# Mutations in an antibody against a copper amine oxidase-like N-terminal domain

The target is a copper amine oxidase-like N-terminal domain-containing protein from a bioreactor metagenome.

Target sequence: MLKRKIIITIGATTMTAGTDTVTLDAPAYINADSYTMLPVRAIAESFGATVTWDAASKTVTVLSGQRIISMTIGSKTMYINGTPVAMNTAAAITSDRTFLPVRDLANALGISAINWTEASGTVTLN

Starting antibody Fv, numbered sequentially along each chain: VH: QVQLQQSGAELARPGASVKLSCKASGYTFTKYWMSWVKQRTGQGLEWIGENFAKTGQAYHNEKFRGKATLTADKSSSTAYVQLSSLTSEDSAVYFCARNNKKVVFAYWGQGTLVTVSA VL: DVLMTQTPLSLPVSLGDQASISCRSSQSLLNFNGNNYLEWYLQKPGQSPKLLIYKASNRASGVPDRFSGSGSGTDFTLKISRVEAEDLGVYYCFQYFQTSLTFGGGTKLEIK

In silico complex, binder last:
Amino acid sequence: MLKRKIIITIGATTMTAGTDTVTLDAPAYINADSYTMLPVRAIAESFGATVTWDAASKTVTVLSGQRIISMTIGSKTMYINGTPVAMNTAAAITSDRTFLPVRDLANALGISAINWTEASGTVTLN
Amino acid sequence: QVQLQQSGAELARPGASVKLSCKASGYTFTKYWMSWVKQRTGQGLEWIGENFAKTGQAYHNEKFRGKATLTADKSSSTAYVQLSSLTSEDSAVYFCARNNKKVVFAYWGQGTLVTVSA
Amino acid sequence: DVLMTQTPLSLPVSLGDQASISCRSSQSLLNFNGNNYLEWYLQKPGQSPKLLIYKASNRASGVPDRFSGSGSGTDFTLKISRVEAEDLGVYYCFQYFQTSLTFGGGTKLEIK
């Protein structure tokens, strides 16, 4: 997996991935349960992961190094190499894009460093 | 026993709007996604989009964004597509189709013919 | 969008012939789980499309074994080992590996 610093601000239409600026089709947001929701494909691909979709089952699959992660829209359970991992809020579609809570997406991708800057509403993943 | 009953043929003038319905029975309406598919006479199939009645979540074909609006009424188990600003390019048969976990179009409605004529 | 190209556009046959229809996608439809997210549909005149094959090679319930799907990645084939009158119509391939879903242009199977 690529080692990169991701900087993404709530409501912004771009994010920083290392030295790159990445346009977001849908911005990060805070859901009704107060969880920070991040766009799965944009974040995963910025770390060099491959993302696939099954439109029949509404399931996103992410390949990141040795990890195969799957998540189904509306489920609070994701799977990492077949092992269930409980999430506090469900995978969701917003603006035609799949979103996960920041902690769960970081766990899925093996990202251990998460920083929240309250003043600007900014998430940093490293 | 899954049945998708579509509304009858529509004759409309250019510039008007039409709202087509697809009434579902034989399953729990809110547990599945409904797609809409367009077919012009003698032409192929085009996917319009899909939505999930329980949550209002949707995926759209960008070609139809602004043309087709997908809605659902949970109380009547009915999916709708509204076609706006009609032109002759909108004359077609419109199908609704329901997914299952393996197949995007597992069950089909019978289709609704829309004819746009001056 | 994933472009789906079918060939031929029209396939005239005699009853009892073998028929072969090609579908090519502009992007791979192969998932990590080994499945290809491609379906085949048959539409008879005046009818709704009906599913024949899902995940490139699995026959849907009730579909005769003279229908077979094969291929992987970007190149897929539907074969009919012995064409019957009930098989005449337009065949469509369809990809469901992206959130924007696309059909092939269709192949009309018709009598010579």

Nothing here was measured in a lab: the structures are computed, and each effect is judged from a model's prediction of the interface.

1. What happens when the starting design takes heavy K101Y, heavy V104I and light T99M? Prediction: the mutations are strongly deleterious. In CDR-H3, heavy K101 originally grazes target A56 and S57, and heavy V104 rests on target A55 and A56. Light T99, in CDR-L3, lies against target W53. The candidate has no reliable pose to show which replacement is responsible, so the start remains the working design.

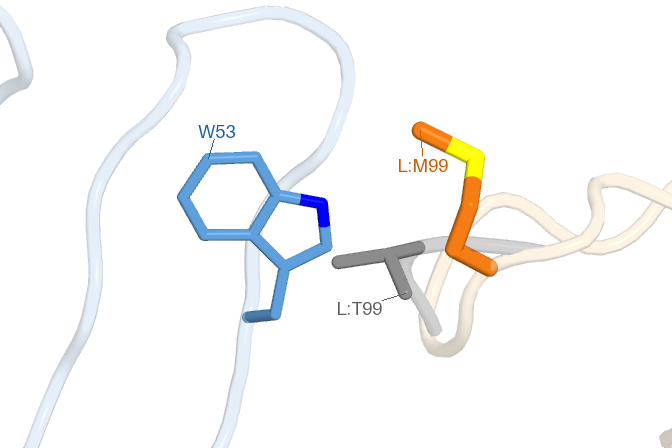
Light T99M near target W53, overlaid on the earlier pose, with the old side chain gray, the new one orange and target residues blue. Throughout, dashed lines are the polar contacts of just the one model drawn; the description keeps to bonds found in a majority of the models.

2. How does a candidate with heavy E50K, heavy K101L and light T99H fare? Prediction: it is far less likely to bind. Heavy E50, in CDR-H2, forms a salt bridge with target K58, and lysine would turn that attraction into repulsion. This is a plausible cause, but the other two mutations could contribute, and the model cannot place the candidate with confidence. None is kept.

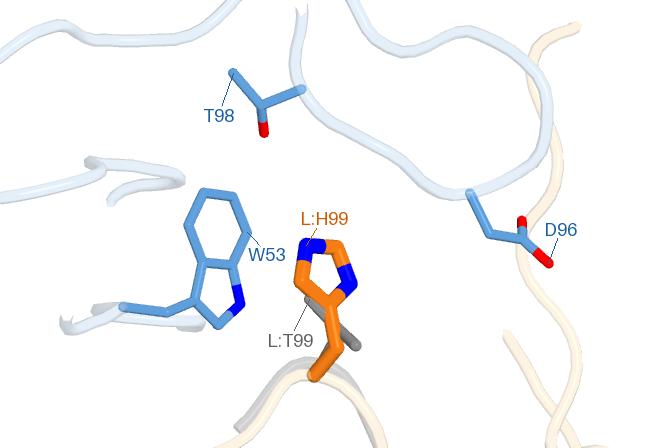
Light T99H overlaid on the earlier pose, with target W53, D96 and T98.

3. What is the effect of heavy Y59H with light N31D, F32Y and Y96H? Prediction: the set is deleterious and is dropped. In the working design, heavy Y59 contacts target W53, I93 and D96. In CDR-L1, light N31 hydrogen-bonds to target T52, while light F32 covers target T50, T52, T61 and L63. Light Y96 meets target A55 and A56. Making three aromatic side chains more polar may weaken their packing, though no dependable pose supports this.

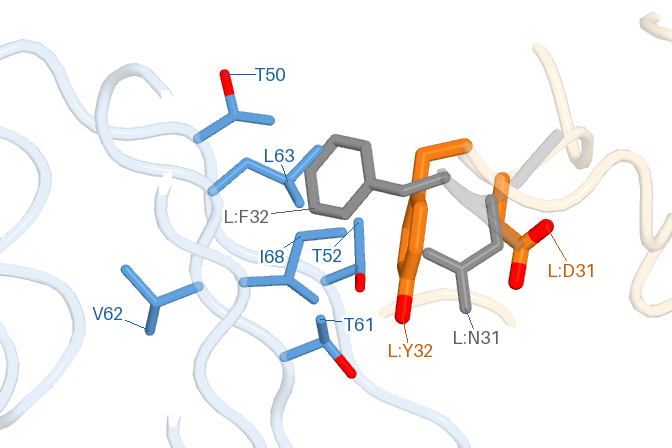
Light F32Y and N31D with target T50, T52, T61, V62, L63 and I68.

4. Suppose the mutations are heavy W33E, light N31Q and light Y96F. What follows? Prediction: binding becomes much less likely, and the working design stands. Heavy W33, in CDR-H1, lies against target K58 and I93, and glutamate would remove that broad nonpolar face. Light N31Q lengthens a hydrogen-bonding side chain, and light Y96F removes a hydroxyl. The pose is uncertain and the three effects cannot be separated.

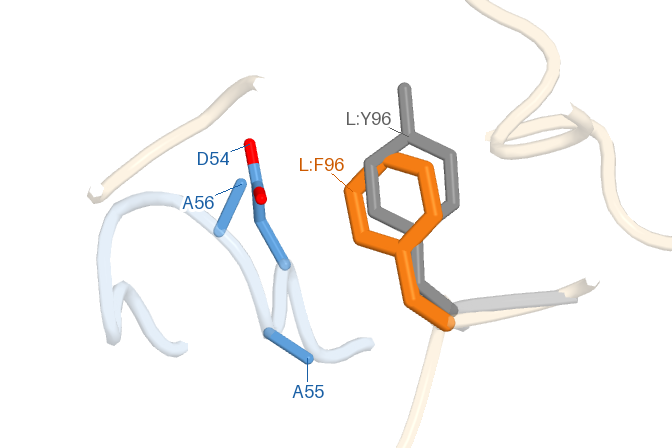
Light Y96F overlaid on the earlier pose, with target D54, A55 and A56.

5. What do heavy W33M, light F32L and light Y37F do together? Prediction: they are strongly deleterious and are discarded. The first two replace flat rings with smaller aliphatic groups, and the third removes the hydroxyl through which light Y37 can hydrogen-bond to target D54. Hydrophobicity alone may not substitute for ring shape, but without a trustworthy pose this remains an inference.

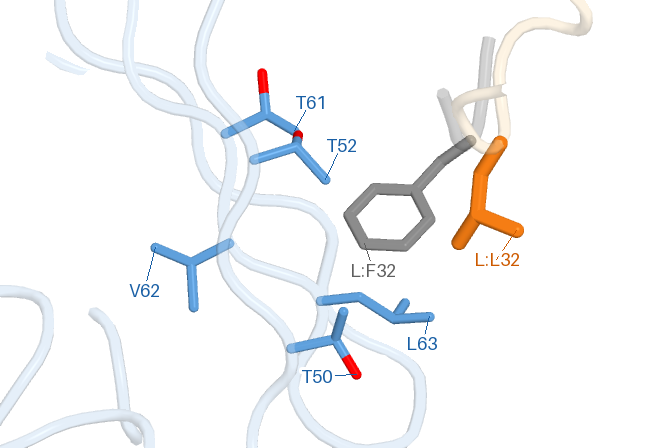
Light F32L overlaid on the earlier pose, with target T50, T52, T61, V62 and L63.

6. How does the model judge heavy V104M with light Y37N and F97Y? Prediction: the combination is beneficial and becomes the working design. Heavy M104 keeps valine's contacts with target A55 and A56. Light N37 gives up tyrosine's hydrogen bond to target D54, light Y97 no longer rests on target T52, and light L101 leaves target A55. In exchange, light K55 forms a salt bridge with target D54, and light Q98 contacts target T52 and bonds to the backbone of target W53. The gain may come from this rearrangement of neighbors.

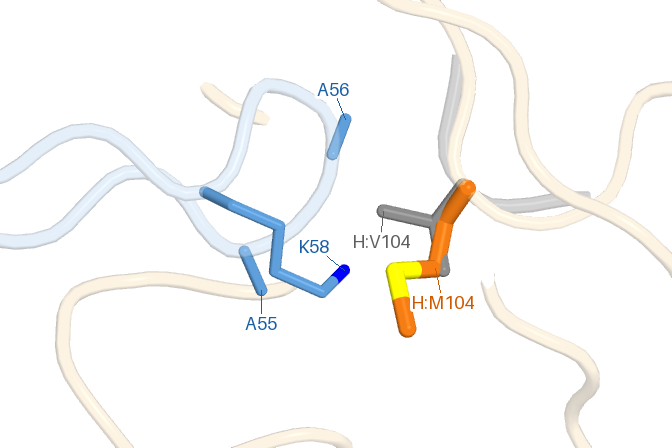
Heavy V104M with target A55, A56 and K58.

7. What does heavy N99W do alone? Prediction: it is neutral and is not carried forward. Like asparagine, this CDR-H3 tryptophan hydrogen-bonds to the backbone of target A56. It adds packing on target K58, as heavy H60 does on target D96. However, light N31 loses its bond to target T52, light F32 its contact with target T50, and light K55 its salt bridge. Gains and losses appear to cancel.

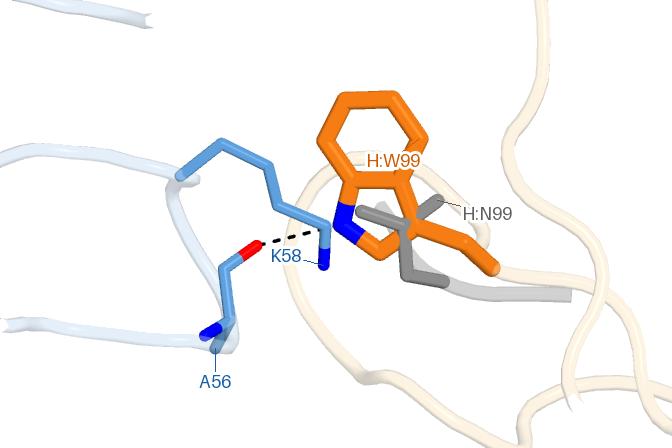
Heavy N99W with target A56 and K58.

8. And light Y97N alone? Prediction: the candidate is more likely to bind, and it becomes the working design. The tyrosine has no stable target contact, and asparagine only brushes target T52 and W53. Light Q98 loses its contacts with those two residues, but light N31 gains a bond to the backbone of target W53, light F32 a backbone bond to target T52, and heavy Y59 contact with target K58. Removing an idle ring probably lets CDR-L1 settle against the target's strand.

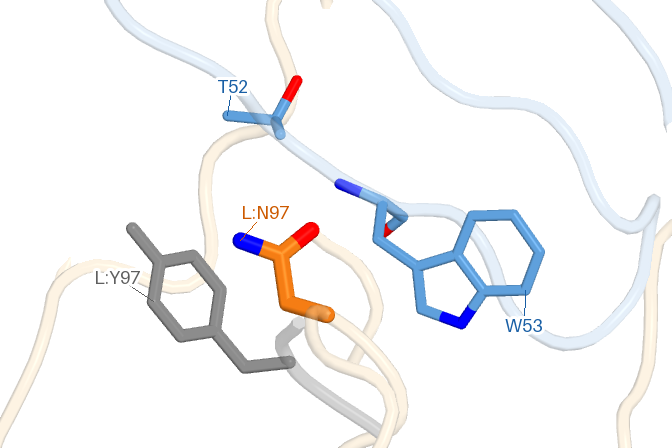
Light Y97N with target T52 and W53.

9. What is the effect of light Y96M? Prediction: neutral, so the working design is unchanged. Methionine loses tyrosine's packing on target D54 and A55 but keeps the contact with target A56 and the backbone-to-backbone hydrogen bond with target A55. That bond needs no particular side chain, which may be why the ring is dispensable.

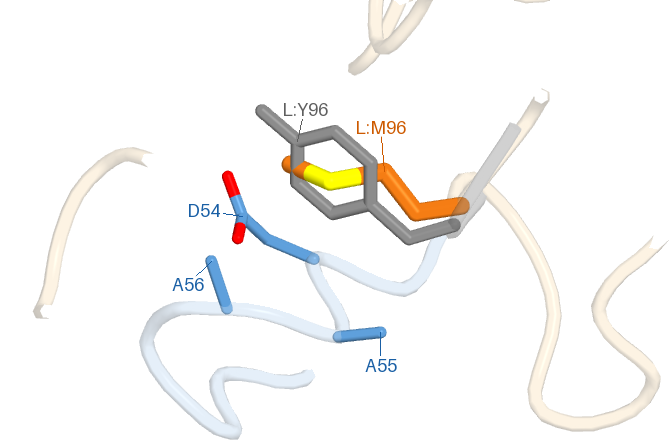
Light Y96M with target D54, A55 and A56.

10. How does heavy N100T compare with the working design? Prediction: it is about as likely to bind and is not adopted. Both small polar side chains only skim target A56 and S57, so the swap seems to leave the interface undisturbed.

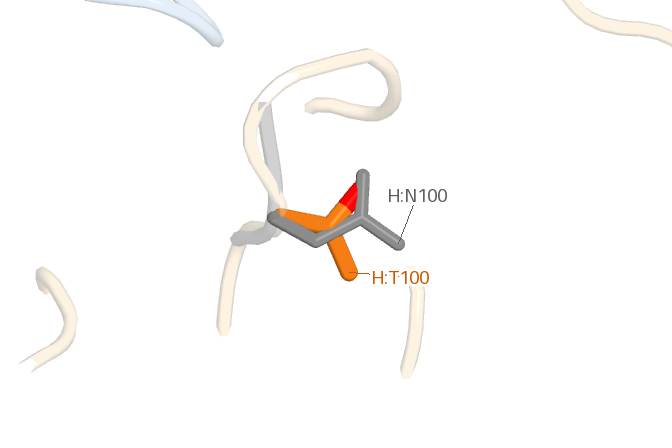
Heavy N100T, with no target residue close enough to be drawn.

11. What comes of heavy Y59H with light L30I and N37S? Prediction: the effect is strongly deleterious, and all three are dropped. Heavy Y59 by now contacts target W53, K58, I93 and D96 and hydrogen-bonds to target T98. Light N37 bonds to the backbone of target W53, whereas light L30 hardly reaches target T52. The shorter histidine and serine might fall short of their partners, but no reliable pose confirms it.

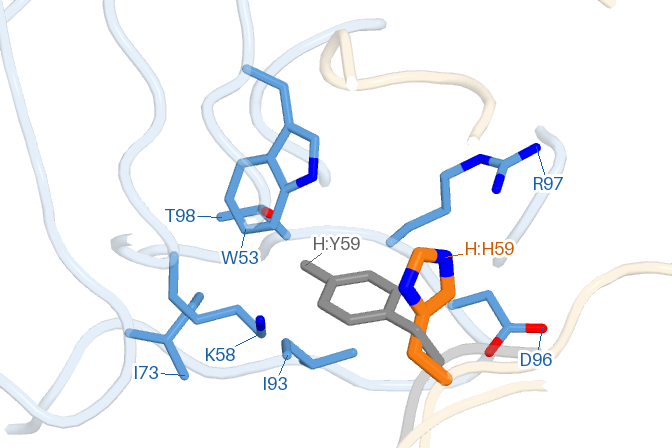
Heavy Y59H overlaid on the earlier pose, with target W53, K58, I93, D96 and T98 among the residues drawn.

12. What about light F32Y, Y96K, Q98I and L101M? Prediction: this candidate is far less likely to bind and is set aside. Light F32 currently spans target T50, V51, T52, T61 and L63, where an added hydroxyl may fit poorly. Light Y96K puts a charge beside target A55 and A56, and the other two mutations alter CDR-L3 residues near target A55. With the pose unresolved, any could be responsible.

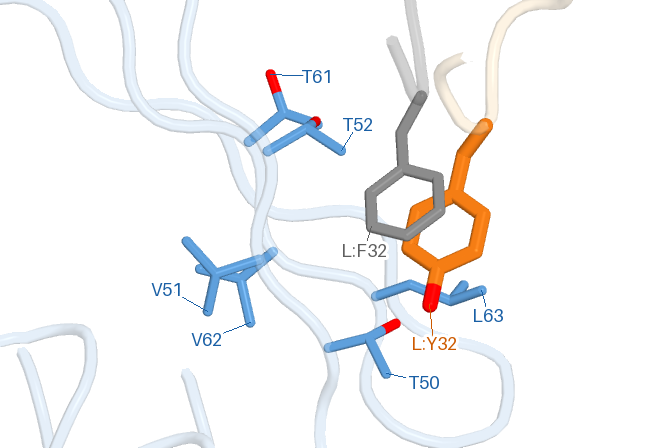
Light F32Y overlaid on the earlier pose, with target T50, V51, T52, T61, V62 and L63.

13. How do light F32S, N37Y and N97K affect the design? Prediction: they are deleterious and are not kept. Light S32 only grazes target T50 and T52, abandoning the patch phenylalanine covers. Light Y37 trades the bond to the backbone of target W53 for one to target D54, and light K97 scarcely meets target W53. Three more contacts disappear: heavy W33 with target I93, heavy H60 with target D96, and light N31 with target T52. The missing ring is a likely contributor, though it is not tested alone.

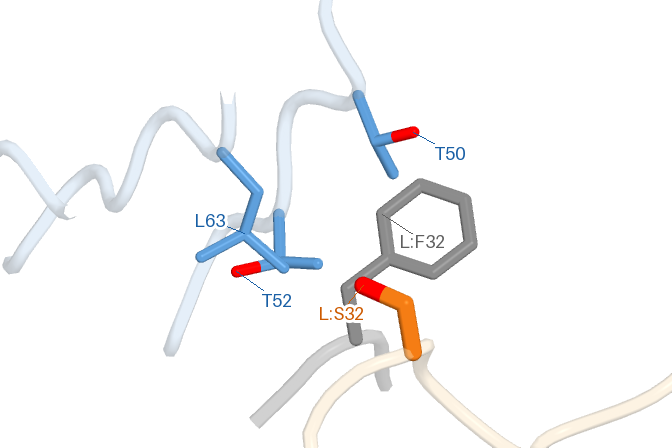
Light F32S with target T50, T52 and L63, the old binder overlaid on the new pose.

14. What happens with heavy F52D, N100T and K102E plus light Y96M? Prediction: the set is beneficial and gives a new working design. Heavy position 52 has no stable target contact before or after, heavy T100 and E102 only brush target A56, and light M96 keeps the backbone bond to target A55. Light Q98 gains a hydrogen bond to target R41 and heavy R65 packs against target D96, while heavy Y59 leaves target K58 and light K55 loses its salt bridge. Heavy N100T and light Y96M are each neutral alone, which points to the acidic mutations or a combined effect. The contacts offer no clear explanation.

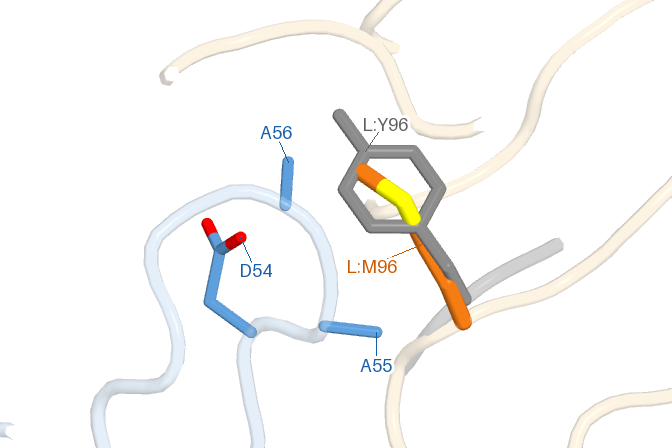
Light Y96M with target D54, A55 and A56.

15. What do light L30F and T99L do? Prediction: they make binding more likely, and both are kept. Light F30, like leucine, hardly reaches target T52. Light L99 retains threonine's contact with target W53 and extends to target R97, while heavy K101 gains a backbone-to-backbone bond with target S57. Leucine may suit the tryptophan ring and the nonpolar stem of the arginine, though the two mutations are not separated.

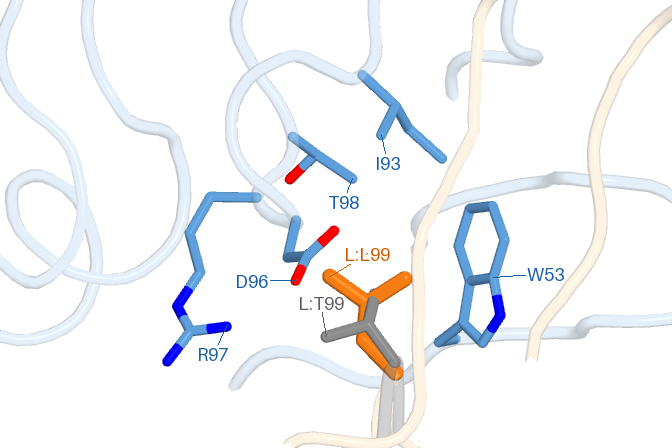
Light T99L with target W53, I93, D96, R97 and T98.

This candidate is the best overall, with a confidently modelled interface, and is predicted to be far more likely to bind than the start. It carries heavy F52D, N100T, K102E and V104M, and light L30F, Y37N, Y96M, F97N and T99L.

Final design: VH: QVQLQQSGAELARPGASVKLSCKASGYTFTKYWMSWVKQRTGQGLEWIGENDAKTGQAYHNEKFRGKATLTADKSSSTAYVQLSSLTSEDSAVYFCARNTKEVMFAYWGQGTLVTVSA VL: DVLMTQTPLSLPVSLGDQASISCRSSQSLFNFNGNNNLEWYLQKPGQSPKLLIYKASNRASGVPDRFSGSGSGTDFTLKISRVEAEDLGVYYCFQMNQLSLTFGGGTKLEIK

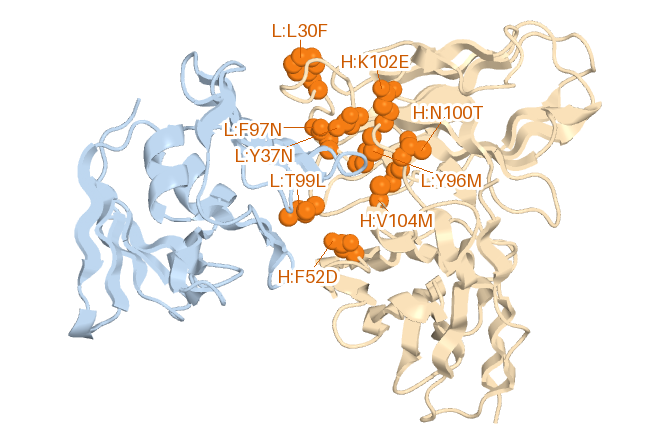
The final complex, with the target pale blue, the binder pale orange and side chains that differ from the start as orange spheres.

The predictions favor a binder that follows the target from T50 to K58, with hydrogen bonds to its backbone and packing on either side. On the light chain, that means phenylalanine at 32 over target T50, V51, T52, T61 and L63, and compact asparagines at 31, 37 and 97 bonding to the backbone of target W53. Leucine at light 99 suits target W53 and R97, and methionines at light 96 and heavy 104 fit against target A55.

On the heavy chain, the favored designs keep W33 and acidic E50 against target K58, and Y59 across target W53, I93 and D96. Framework residues heavy H60 and R65 give target D96 a hydrogen bond and a salt bridge.

The predictions argue against a positive charge at heavy 50 and against replacing heavy W33, heavy Y59 or light F32, although those changes appear only alongside other mutations. The isolated evidence is narrower: tyrosine at light 97 is less favorable than asparagine, and tryptophan at heavy 99 brings no predicted gain.